An antibody Fv against a bacterial Trm112 family protein

The target was a bacterial Trm112 family protein with this sequence: MPTVAPDLVEILICPETKQPVRLMNAAELSRLNERIRGGALRNRGGGEVKQELAEALVREDGRVAYPVDDGIPVMLVEESIELG

The starting Fv, its residues prefixed H: (heavy) or L: (light) and numbered sequentially along each chain, was: VH: EVQLVQSGAEVKKPGASVKVSCKASGYTINDYFTHWVRQAPGQGLEWIGGIFPKFDLKKYRQKFQGRVTMTADTSTSTVYMELSSLRSEDTAVYYCAREYDEPGSVLDRSYLDVWGQGTLVTVSS VL: DVQVTQSPSSLSASVGDRVTITCRSSQSFSSDYPSLYLSWYLHKPGKAPQLLIYEASNRASGVPDRFSGSGSGTDFTLTISSLQPEDFATYYCMQNSRLLFTFGQGTKVEIK

Predicted complex (target, then binder):
């Protein structure tokens, strides 16, 4: 199962705010996946988030996550998930 | 044309504070990081910190944490740097500089494309 | 923290000489992301610093063709192919990492 390259994460920024991102740790990811399993979670583009994530990137301020799909960061604002 | 114009030279005593202004023209400061860099006599360039006014994002070099404050007034297109508890080693020329911005970029492409003329701050004991 | 070391600290040269300045970063990236974080600046006394090279190899607007940058990973080079009288200055590389900027210590280029 492919995972995101660490050296890529080091140079990624949020396209909206320019803040760096980092890999979510296991506890953060578990909490996000609980919300996904609970249903009715929508990304910022309004799409339903149905599948649990194996990886995600969190913005430095902790407010937004970007999904990682088969080791490929999805760095699109409309695919991002607000974390509260 | 894009320009950064800084406030004039200052002479301060140890323990005082200084607030240097950096007025931008030709662009909207809300949309760019503005950074501060200094050069003490006989020394190289030293980055102090930066501010991105749109999201009130501030980053400071750790050695300046607690002594530096950066603010912006978008109505006057001006960024400020205030350095407190001045020491003789803070004597330097202070520069503001704009970070290049590429809207929508997901890669950290950072360099300082426009610079102010510099402000000499002298701390004499 | 990323550390950036320039070499040499100073050099003496004559007009027309080829000058090479190196910059080494403590942070390494794969060759797939060449040097987006490294830039070169020229600084003369009494003047503002001036951007020369961005993203390791791209000349900034108005910078003469005699200036070139190269390198990737941790090792970077600024070359002045034929030194001119106006090129006597101090040169700095700068590297960014996660919104933190680090300048090399500078290389002073002086008239021989």
């Amino acid at each position: 199962m492919p995972t995101v390259a660490p050296d890529l994460v080091e140079i990624l920024i949020c396209p909206e705010t320019k803040q760096p991102v980092r890999l979510m740790n296991a506890a953060e990811l578990s909490r996000l996946n609980e919300r996904i399993r609970g249903g009715a979670l929508r990304n910022r583009g309004g799409g339903e988030v149905k599948q649990e994530l194996a990886e995600a990137l969190v913005r430095e301020d902790g407010r937004v996550a970007y999904p990682v799909d088969d080791g490929i960061p999805v760095m699109l604002v409309e695919e991002s998930i607000e974390l509260g | 044309e894009v320009q950064l114009v800084q406030s004039g030279a200052e002479v301060k005593k140890p323990g005082a504070s200084v607030k240097v202004s950096c007025k931008a023209s030709g662009y909207t400061i809300n949309d760019y990081f503005t950074h501060w860099v200094r050069q003490a006599p006989g020394q190289g360039l030293e980055w102090i910190g930066g501010i991105f006014p749109k999201f009130d994002l501030k980053k400071y070099r750790q050695k300046f944490q607690g002594r530096v404050t950066m603010t912006a007034d978008t109505s006057t297109s001006t960024v400020y740097m205030e350095l407190s508890s001045l020491r003789s080693e803070d004597t330097a020329v202070y520069y503001c500089a704009r970070e290049y911005d590429e809207p929508g970029s997901v890669l950290d492409r950072s360099y300082l494309d426009v610079w102010g003329q510099g402000t000499l701050v002298t701390v004499s004991s | 923290d990323v550390q950036v070391t320039q070499s040499p600290s100073s050099l003496s040269a004559s007009v027309g000489d080829r000058v090479t300045i190196t910059c080494r970063s403590s942070q390494s990236f794969s060759s797939d992301y060449p040097s987006l974080y490294l830039s070169w600046y020229l600084h003369k006394p009494g003047k503002a610093p001036q951007l020369l090279i961005y993203e390791a190899s791209n000349r900034a607007s108005g910078v003469p063709d005699r200036f070139s940058g190269s390198g990737s990973g941790t090792d970077f080079t600024l070359t002045i192919s034929s030194l001119q009288p106006e090129d006597f200055a101090t040169y700095y590389c700068m590297q960014n990492s996660r919104l933190l900027f680090t300048f090399g210590q500078g290389t002073k280029v002086e008239i021989k």

All structures and binding outcomes here were computed predictions, untested by experiment.

The first mutant, H:L107H in CDR-H3, was predicted to diminish binding sharply. The leucine had rested against I11, on a helix of the target, and with histidine in its place the complex could not be modelled reliably. A polar ring was probably a poor partner for that aliphatic side chain. The starting design remained the incumbent.

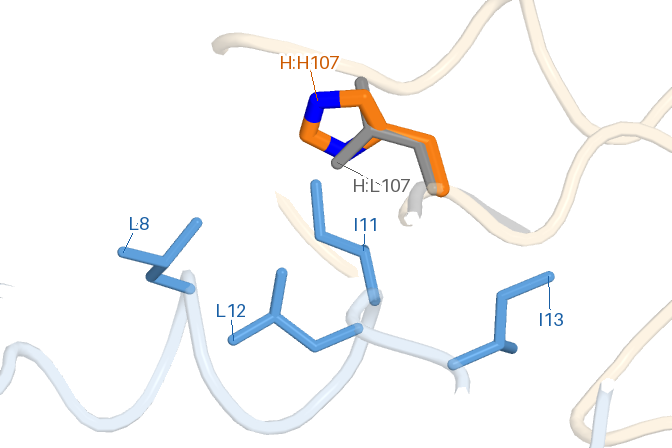
H:L107H beside target L8, I11, L12 and I13, with the old side chain gray, the new one orange and the target residues blue. Dashes in these pictures mark polar contacts in a single prediction; the text goes by what most predictions agree on, which may be fewer bonds.

The substitution L:L99K, in CDR-L3, was predicted to boost binding greatly, and this mutant became the incumbent. Lysine lay against target P20 just as leucine had, while neighbouring L:R98 lost a hydrogen bond to the backbone of target E10. These contacts did not explain the gain. The positive charge may have suited a surface that included the acidic E60, although the lysine formed no salt bridge.

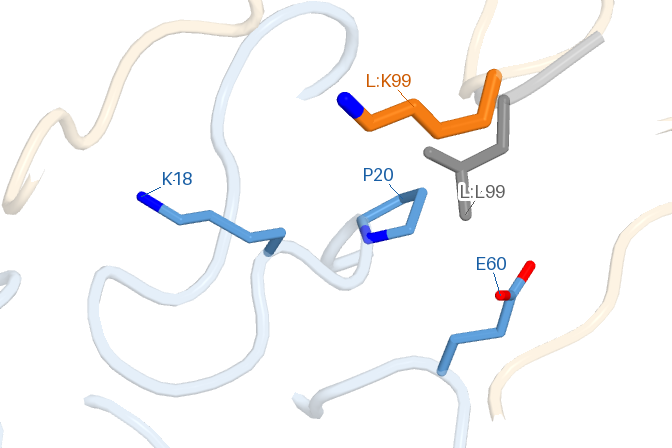
L:L99K with target K18, P20 and E60.

Combining H:F33H in CDR-H1, H:V106P in CDR-H3 and L:R98I in CDR-L3 greatly diminished predicted binding. Histidine preserved the contact with target K18. Proline kept the main-chain hydrogen bond to target I13 and still touched M75, but gave up valine's contacts with L12 and P15. Isoleucine stayed against target P20 without arginine's hydrogen bond to the V21 backbone. Either loss could have mattered, and their effects were not separated.

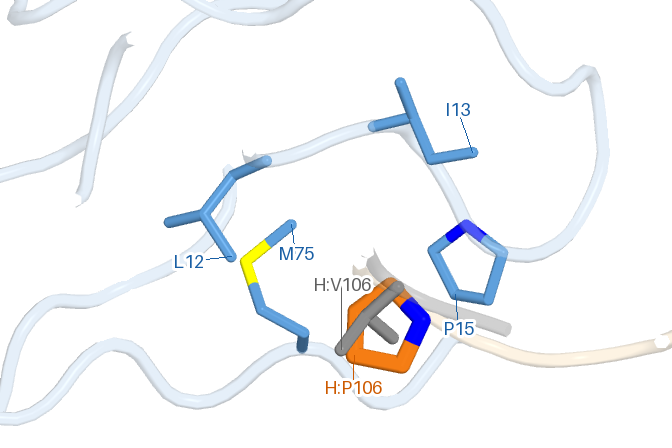
H:V106P with target L12, I13, P15 and M75.

A mutant carrying H:F33W, the CDR-L1 substitution L:Y37E and the reversion L:K99L was predicted to diminish binding. Tryptophan remained against target K18 and added a hydrogen bond to the T17 backbone, while H:D101 gained packing against K18 and H:F52 lost it. Glutamate scarcely reached target I11, which tyrosine had covered. The restored leucine met target Q19 and P20, and L:R98 recovered its bond to E10. Undoing the favourable lysine and placing a charge beside I11 were both plausible costs.

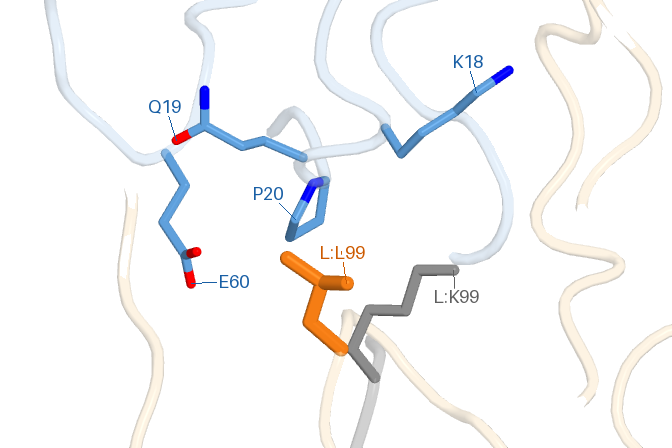
L:K99L with target K18, Q19, P20 and E60.

L:S30N, in CDR-L1, left predicted binding essentially unchanged and was not retained. Serine had sat against target D7, whereas asparagine only grazed it, suggesting that this contact contributed little to the incumbent.

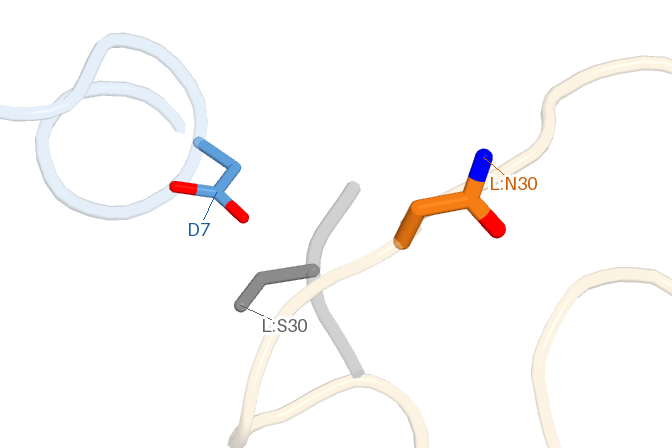
L:S30N with target D7.

With H:D108F in CDR-H3, binding was predicted to diminish steeply. Aspartate had made a main-chain hydrogen bond with target I11 and leaned on I13. Phenylalanine kept both interactions and spread onto I11 and P20, but L:K99 lost its own contact with P20. The ring seemed to have won its extra surface by crowding a neighbour.

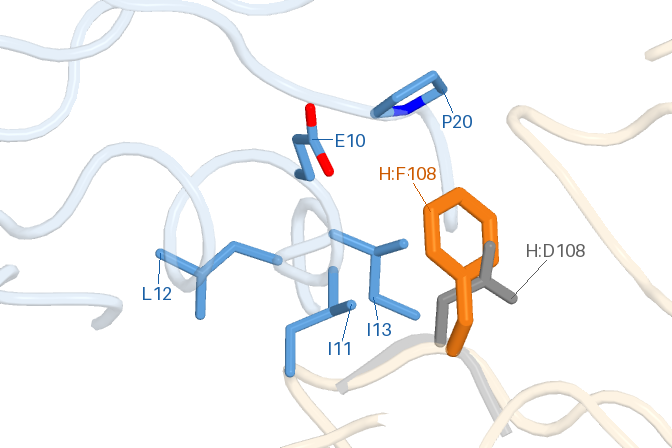
H:D108F with target E10, I11, L12, I13 and P20.

H:D108Q, at the same position, was also predicted to diminish binding, though less severely. Glutamine retained the main-chain bond and touched target I11 and I13, and again L:K99 parted from P20. Even a polar side chain was apparently costly when longer than aspartate, although the missing charge might also have contributed.

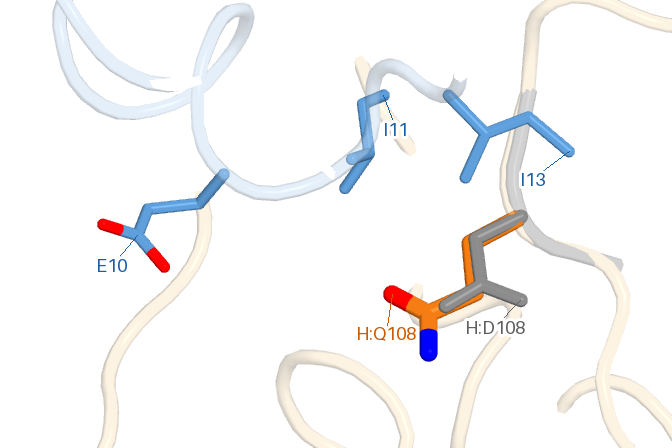
H:D108Q with target E10, I11 and I13.

The CDR-H3 substitutions H:S105I and H:V106L, made together with L:R98F, were predicted to diminish binding strongly. Serine had only brushed target I13, C14 and P15, valine had fitted against L12, P15 and M75, and arginine had bonded to the V21 backbone. The mutant gave no dependable model of the complex, so its contacts were unknown. Phenylalanine could not supply arginine's side-chain hydrogen bond, and the bulkier heavy-chain loop may have fitted poorly.

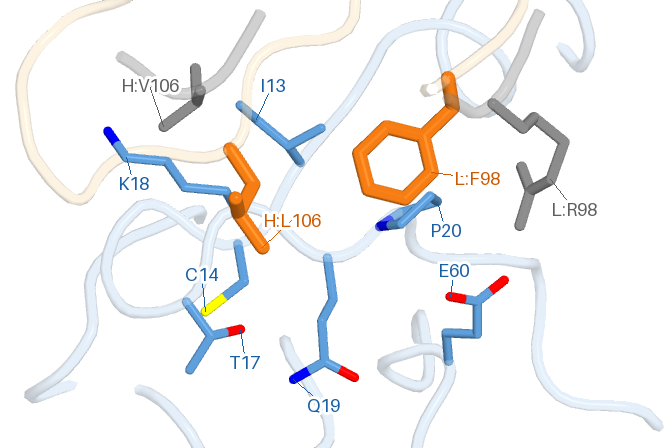
L:R98F and H:V106L laid onto the earlier design's pose, with target I13, C14, T17, K18, Q19, P20 and E60.

For H:D108W, the prediction was greatly diminished binding. Where aspartate had nestled beside target I11 and I13, tryptophan left the Fv without a trustworthy placement. Taken with phenylalanine and glutamine, this suggested that the position had little room to spare.

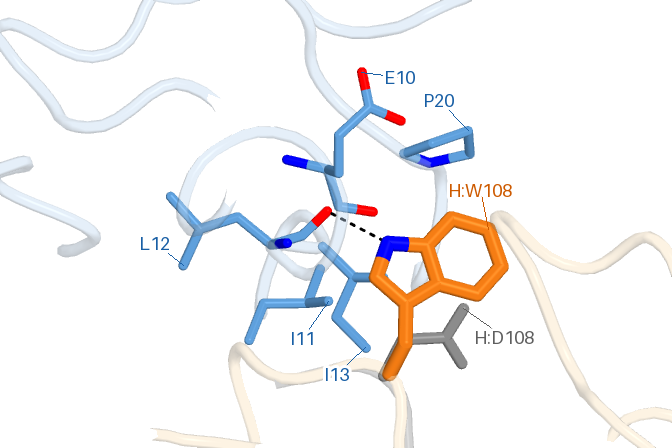
H:D108W with target E10, I11, L12, I13 and P20.

A mutant joining H:L57R in CDR-H2 with H:S105A and H:D108N was predicted to bind about as well as the incumbent, which stayed in place. Leucine had touched target T17 and Q19; arginine lay along Q19, hydrogen-bonded to it and formed a salt bridge with E60. Alanine, like serine, hardly met the target. Asparagine, close to aspartate in size, preserved the main-chain bond to target I11. Elsewhere, L:K99 gained contact with K18 and H:V106 lost L12. The new polar interactions brought no net benefit, perhaps because desolvation or the other substitutions offset them.

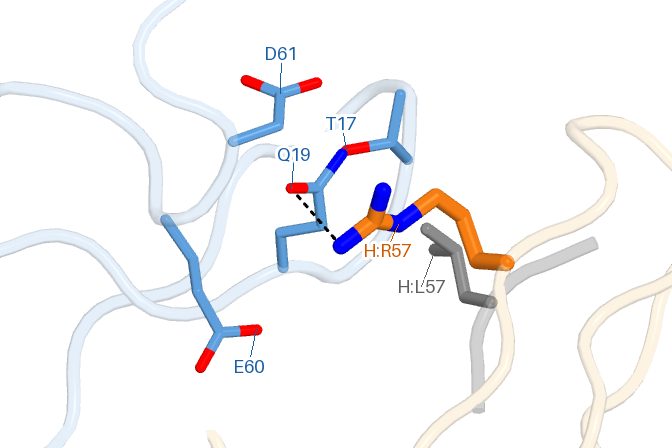
H:L57R with target T17, Q19, E60 and D61.

Together, H:F33Y, H:F52N and H:E102D, one in each heavy-chain CDR, were predicted to boost binding, and all three passed into the new incumbent. Tyrosine kept a ring against target K18 and added a hydrogen bond to the T17 backbone, presumably through its hydroxyl. Asparagine surrendered the contacts of H:F52 with T17 and K18. H:E102 had lacked a stable partner, but H:D102 bonded to K18 through its own backbone, and L:K99 also came against K18. This polar target loop may have preferred hydrogen bonds to a second aromatic ring, though no single substitution could be credited.

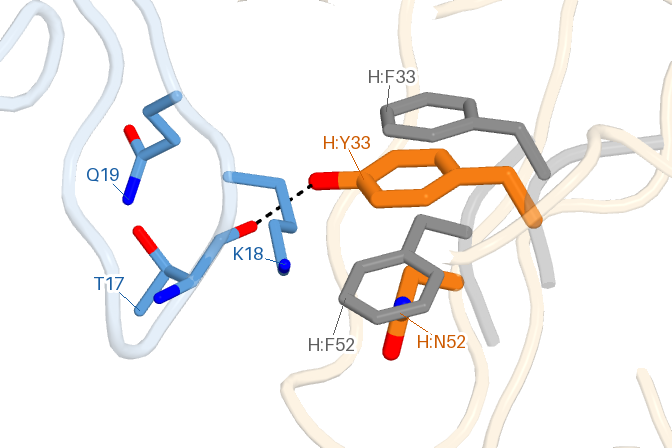
H:F33Y and H:F52N with target T17, K18 and Q19.

Predicted binding held steady with L:Y33L in CDR-L1, and the incumbent was kept. Tyrosine had covered L8 and I11 of the target helix, whereas leucine covered D7 and I11. Either side chain appeared adequate as a nonpolar partner for I11.

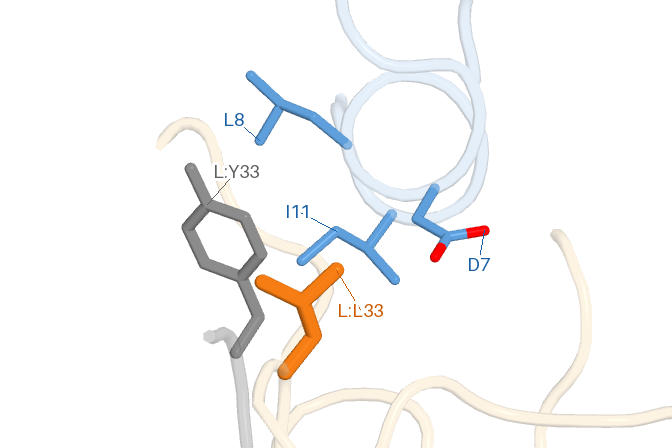
L:Y33L with target D7, L8 and I11.

Introducing H:G104M in CDR-H3 alongside L:S30N and L:K99E was predicted to diminish binding by a wide margin. Glycine had skimmed target P15 and K18, and methionine found no lasting contact. Asparagine this time bonded to the target D7 backbone and reached I11. Glutamate lost lysine's contacts with K18 and P20, and H:Y33 let go of both T17 and K18. Since L:S30N alone had been neutral, suspicion fell on the charge reversal and on the loss of a small, flexible glycine.

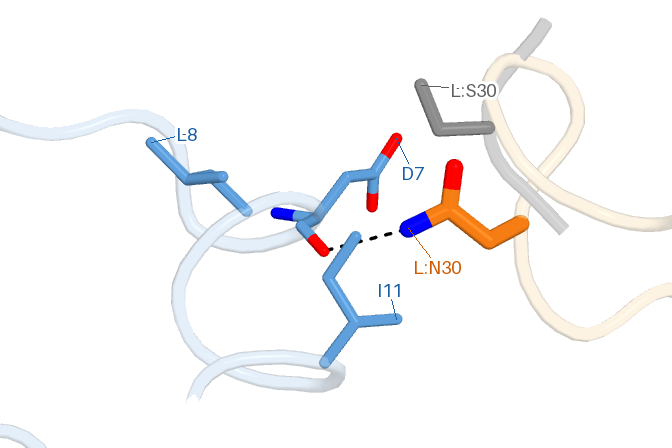
L:S30N with target D7, L8 and I11.

The combination of H:L57F, L:S30Y and L:R98I severely diminished predicted binding. Phenylalanine left target T17 and lay across Q19, P20 and E60, while tyrosine extended serine's contact with D7 to L8 and I11. Isoleucine touched target E10 and P20 but lacked the hydrogen bond to V21. Broader packing was therefore not enough. All three mutants that removed L:R98 had fared badly, which implicated the arginine, although it was never replaced alone.

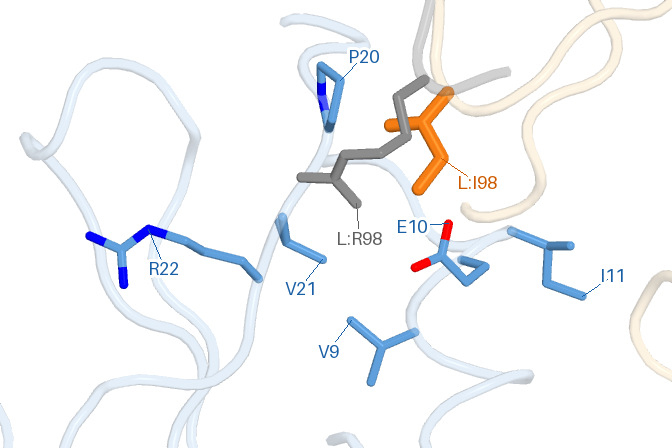
L:R98I with target V9, E10, I11, P20, V21 and R22.

H:L107G was predicted to diminish binding drastically. Leucine had pressed against target I11, but glycine made only glancing contact with I11 and I13. As with histidine, the likely cost was the loss of an aliphatic partner for I11, here perhaps compounded by a looser loop.

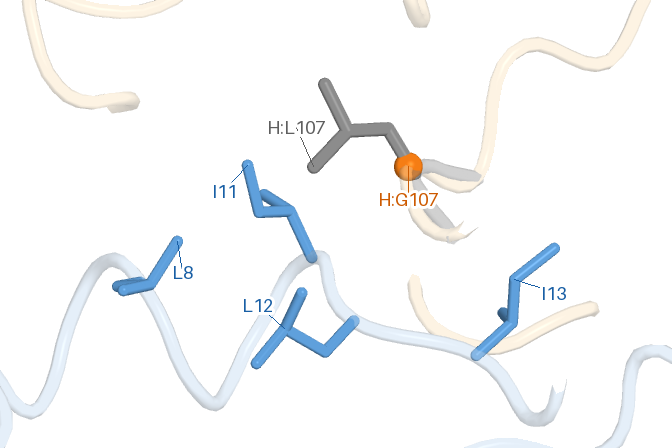
H:L107G with target L8, I11, L12 and I13.

The CDR-L1 substitution L:Y37L was predicted to boost binding, and the mutant replaced the incumbent. Leucine maintained tyrosine's contact with target I11, which glutamate had nearly abandoned. Nearby, L:F29 settled against target D7 and L:S31 gained a hydrogen bond to it. A smaller side chain that was still hydrophobic may have let the loop sit closer to the helix.

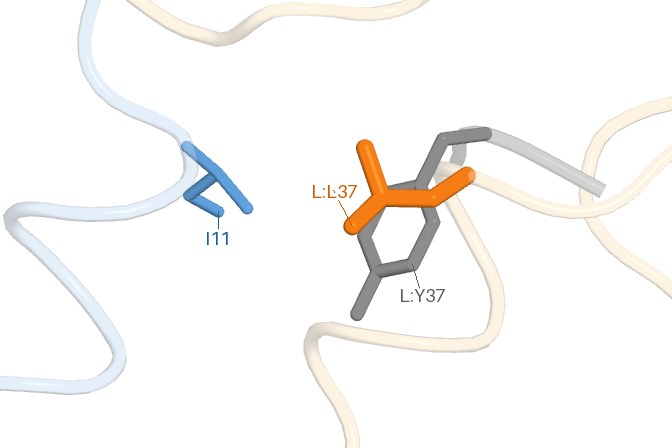
L:Y37L with target I11.

That mutant was the best design overall, with predicted binding far above that of the starting Fv and a confidently modelled interface. It carried H:F33Y, H:F52N, H:E102D, L:Y37L and L:L99K.

Its sequence was: VH: EVQLVQSGAEVKKPGASVKVSCKASGYTINDYYTHWVRQAPGQGLEWIGGINPKFDLKKYRQKFQGRVTMTADTSTSTVYMELSSLRSEDTAVYYCAREYDDPGSVLDRSYLDVWGQGTLVTVSS VL: DVQVTQSPSSLSASVGDRVTITCRSSQSFSSDYPSLLLSWYLHKPGKAPQLLIYEASNRASGVPDRFSGSGSGTDFTLTISSLQPEDFATYYCMQNSRKLFTFGQGTKVEIK

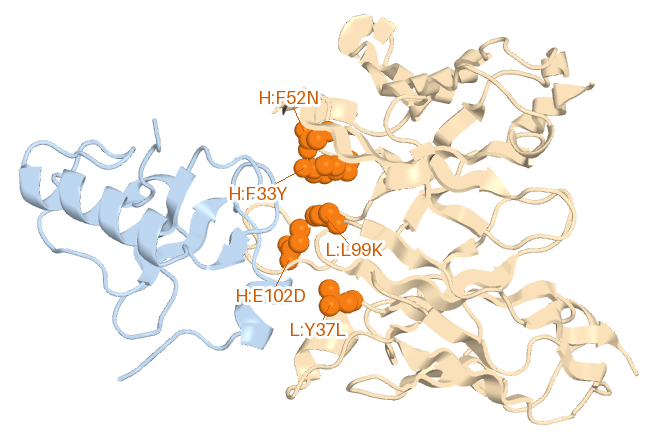
The whole final complex, with the target pale blue, the binder pale orange and the side chains that differ from the start as orange spheres.

The predictions favoured a binder that surrounded target I11 with nonpolar side chains: leucine at H:107 and L:37, and tyrosine or leucine at L:33. CDR-H3 held the target backbone at I13 and I11 through H:V106 and H:D108, and did best with valine at the first position and a short polar residue at the second. At the edge of the helix, L:F29, L:S30 and L:S31 engaged D7. Along the target stretch from T17 to V21, the favoured arrangement paired tyrosine at H:33 with asparagine at H:52 and aspartate at H:102, and placed arginine at L:98 and lysine at L:99 against P20. Salt bridges from H:D101 to K18 and from H:K59 to E60 were present in the best design, but neither binder residue was varied.

The predictions disfavoured histidine or glycine at H:107 and side chains longer than aspartate at H:108. Less certainly, because the evidence came from combined substitutions, they argued against replacing L:R98, H:V106 or H:G104, and against acidic residues at L:37 or L:99. Added bulk often made more contacts without improving predicted binding; what the models rewarded appeared to be a close fit that preserved the hydrogen bonds to the target's backbone.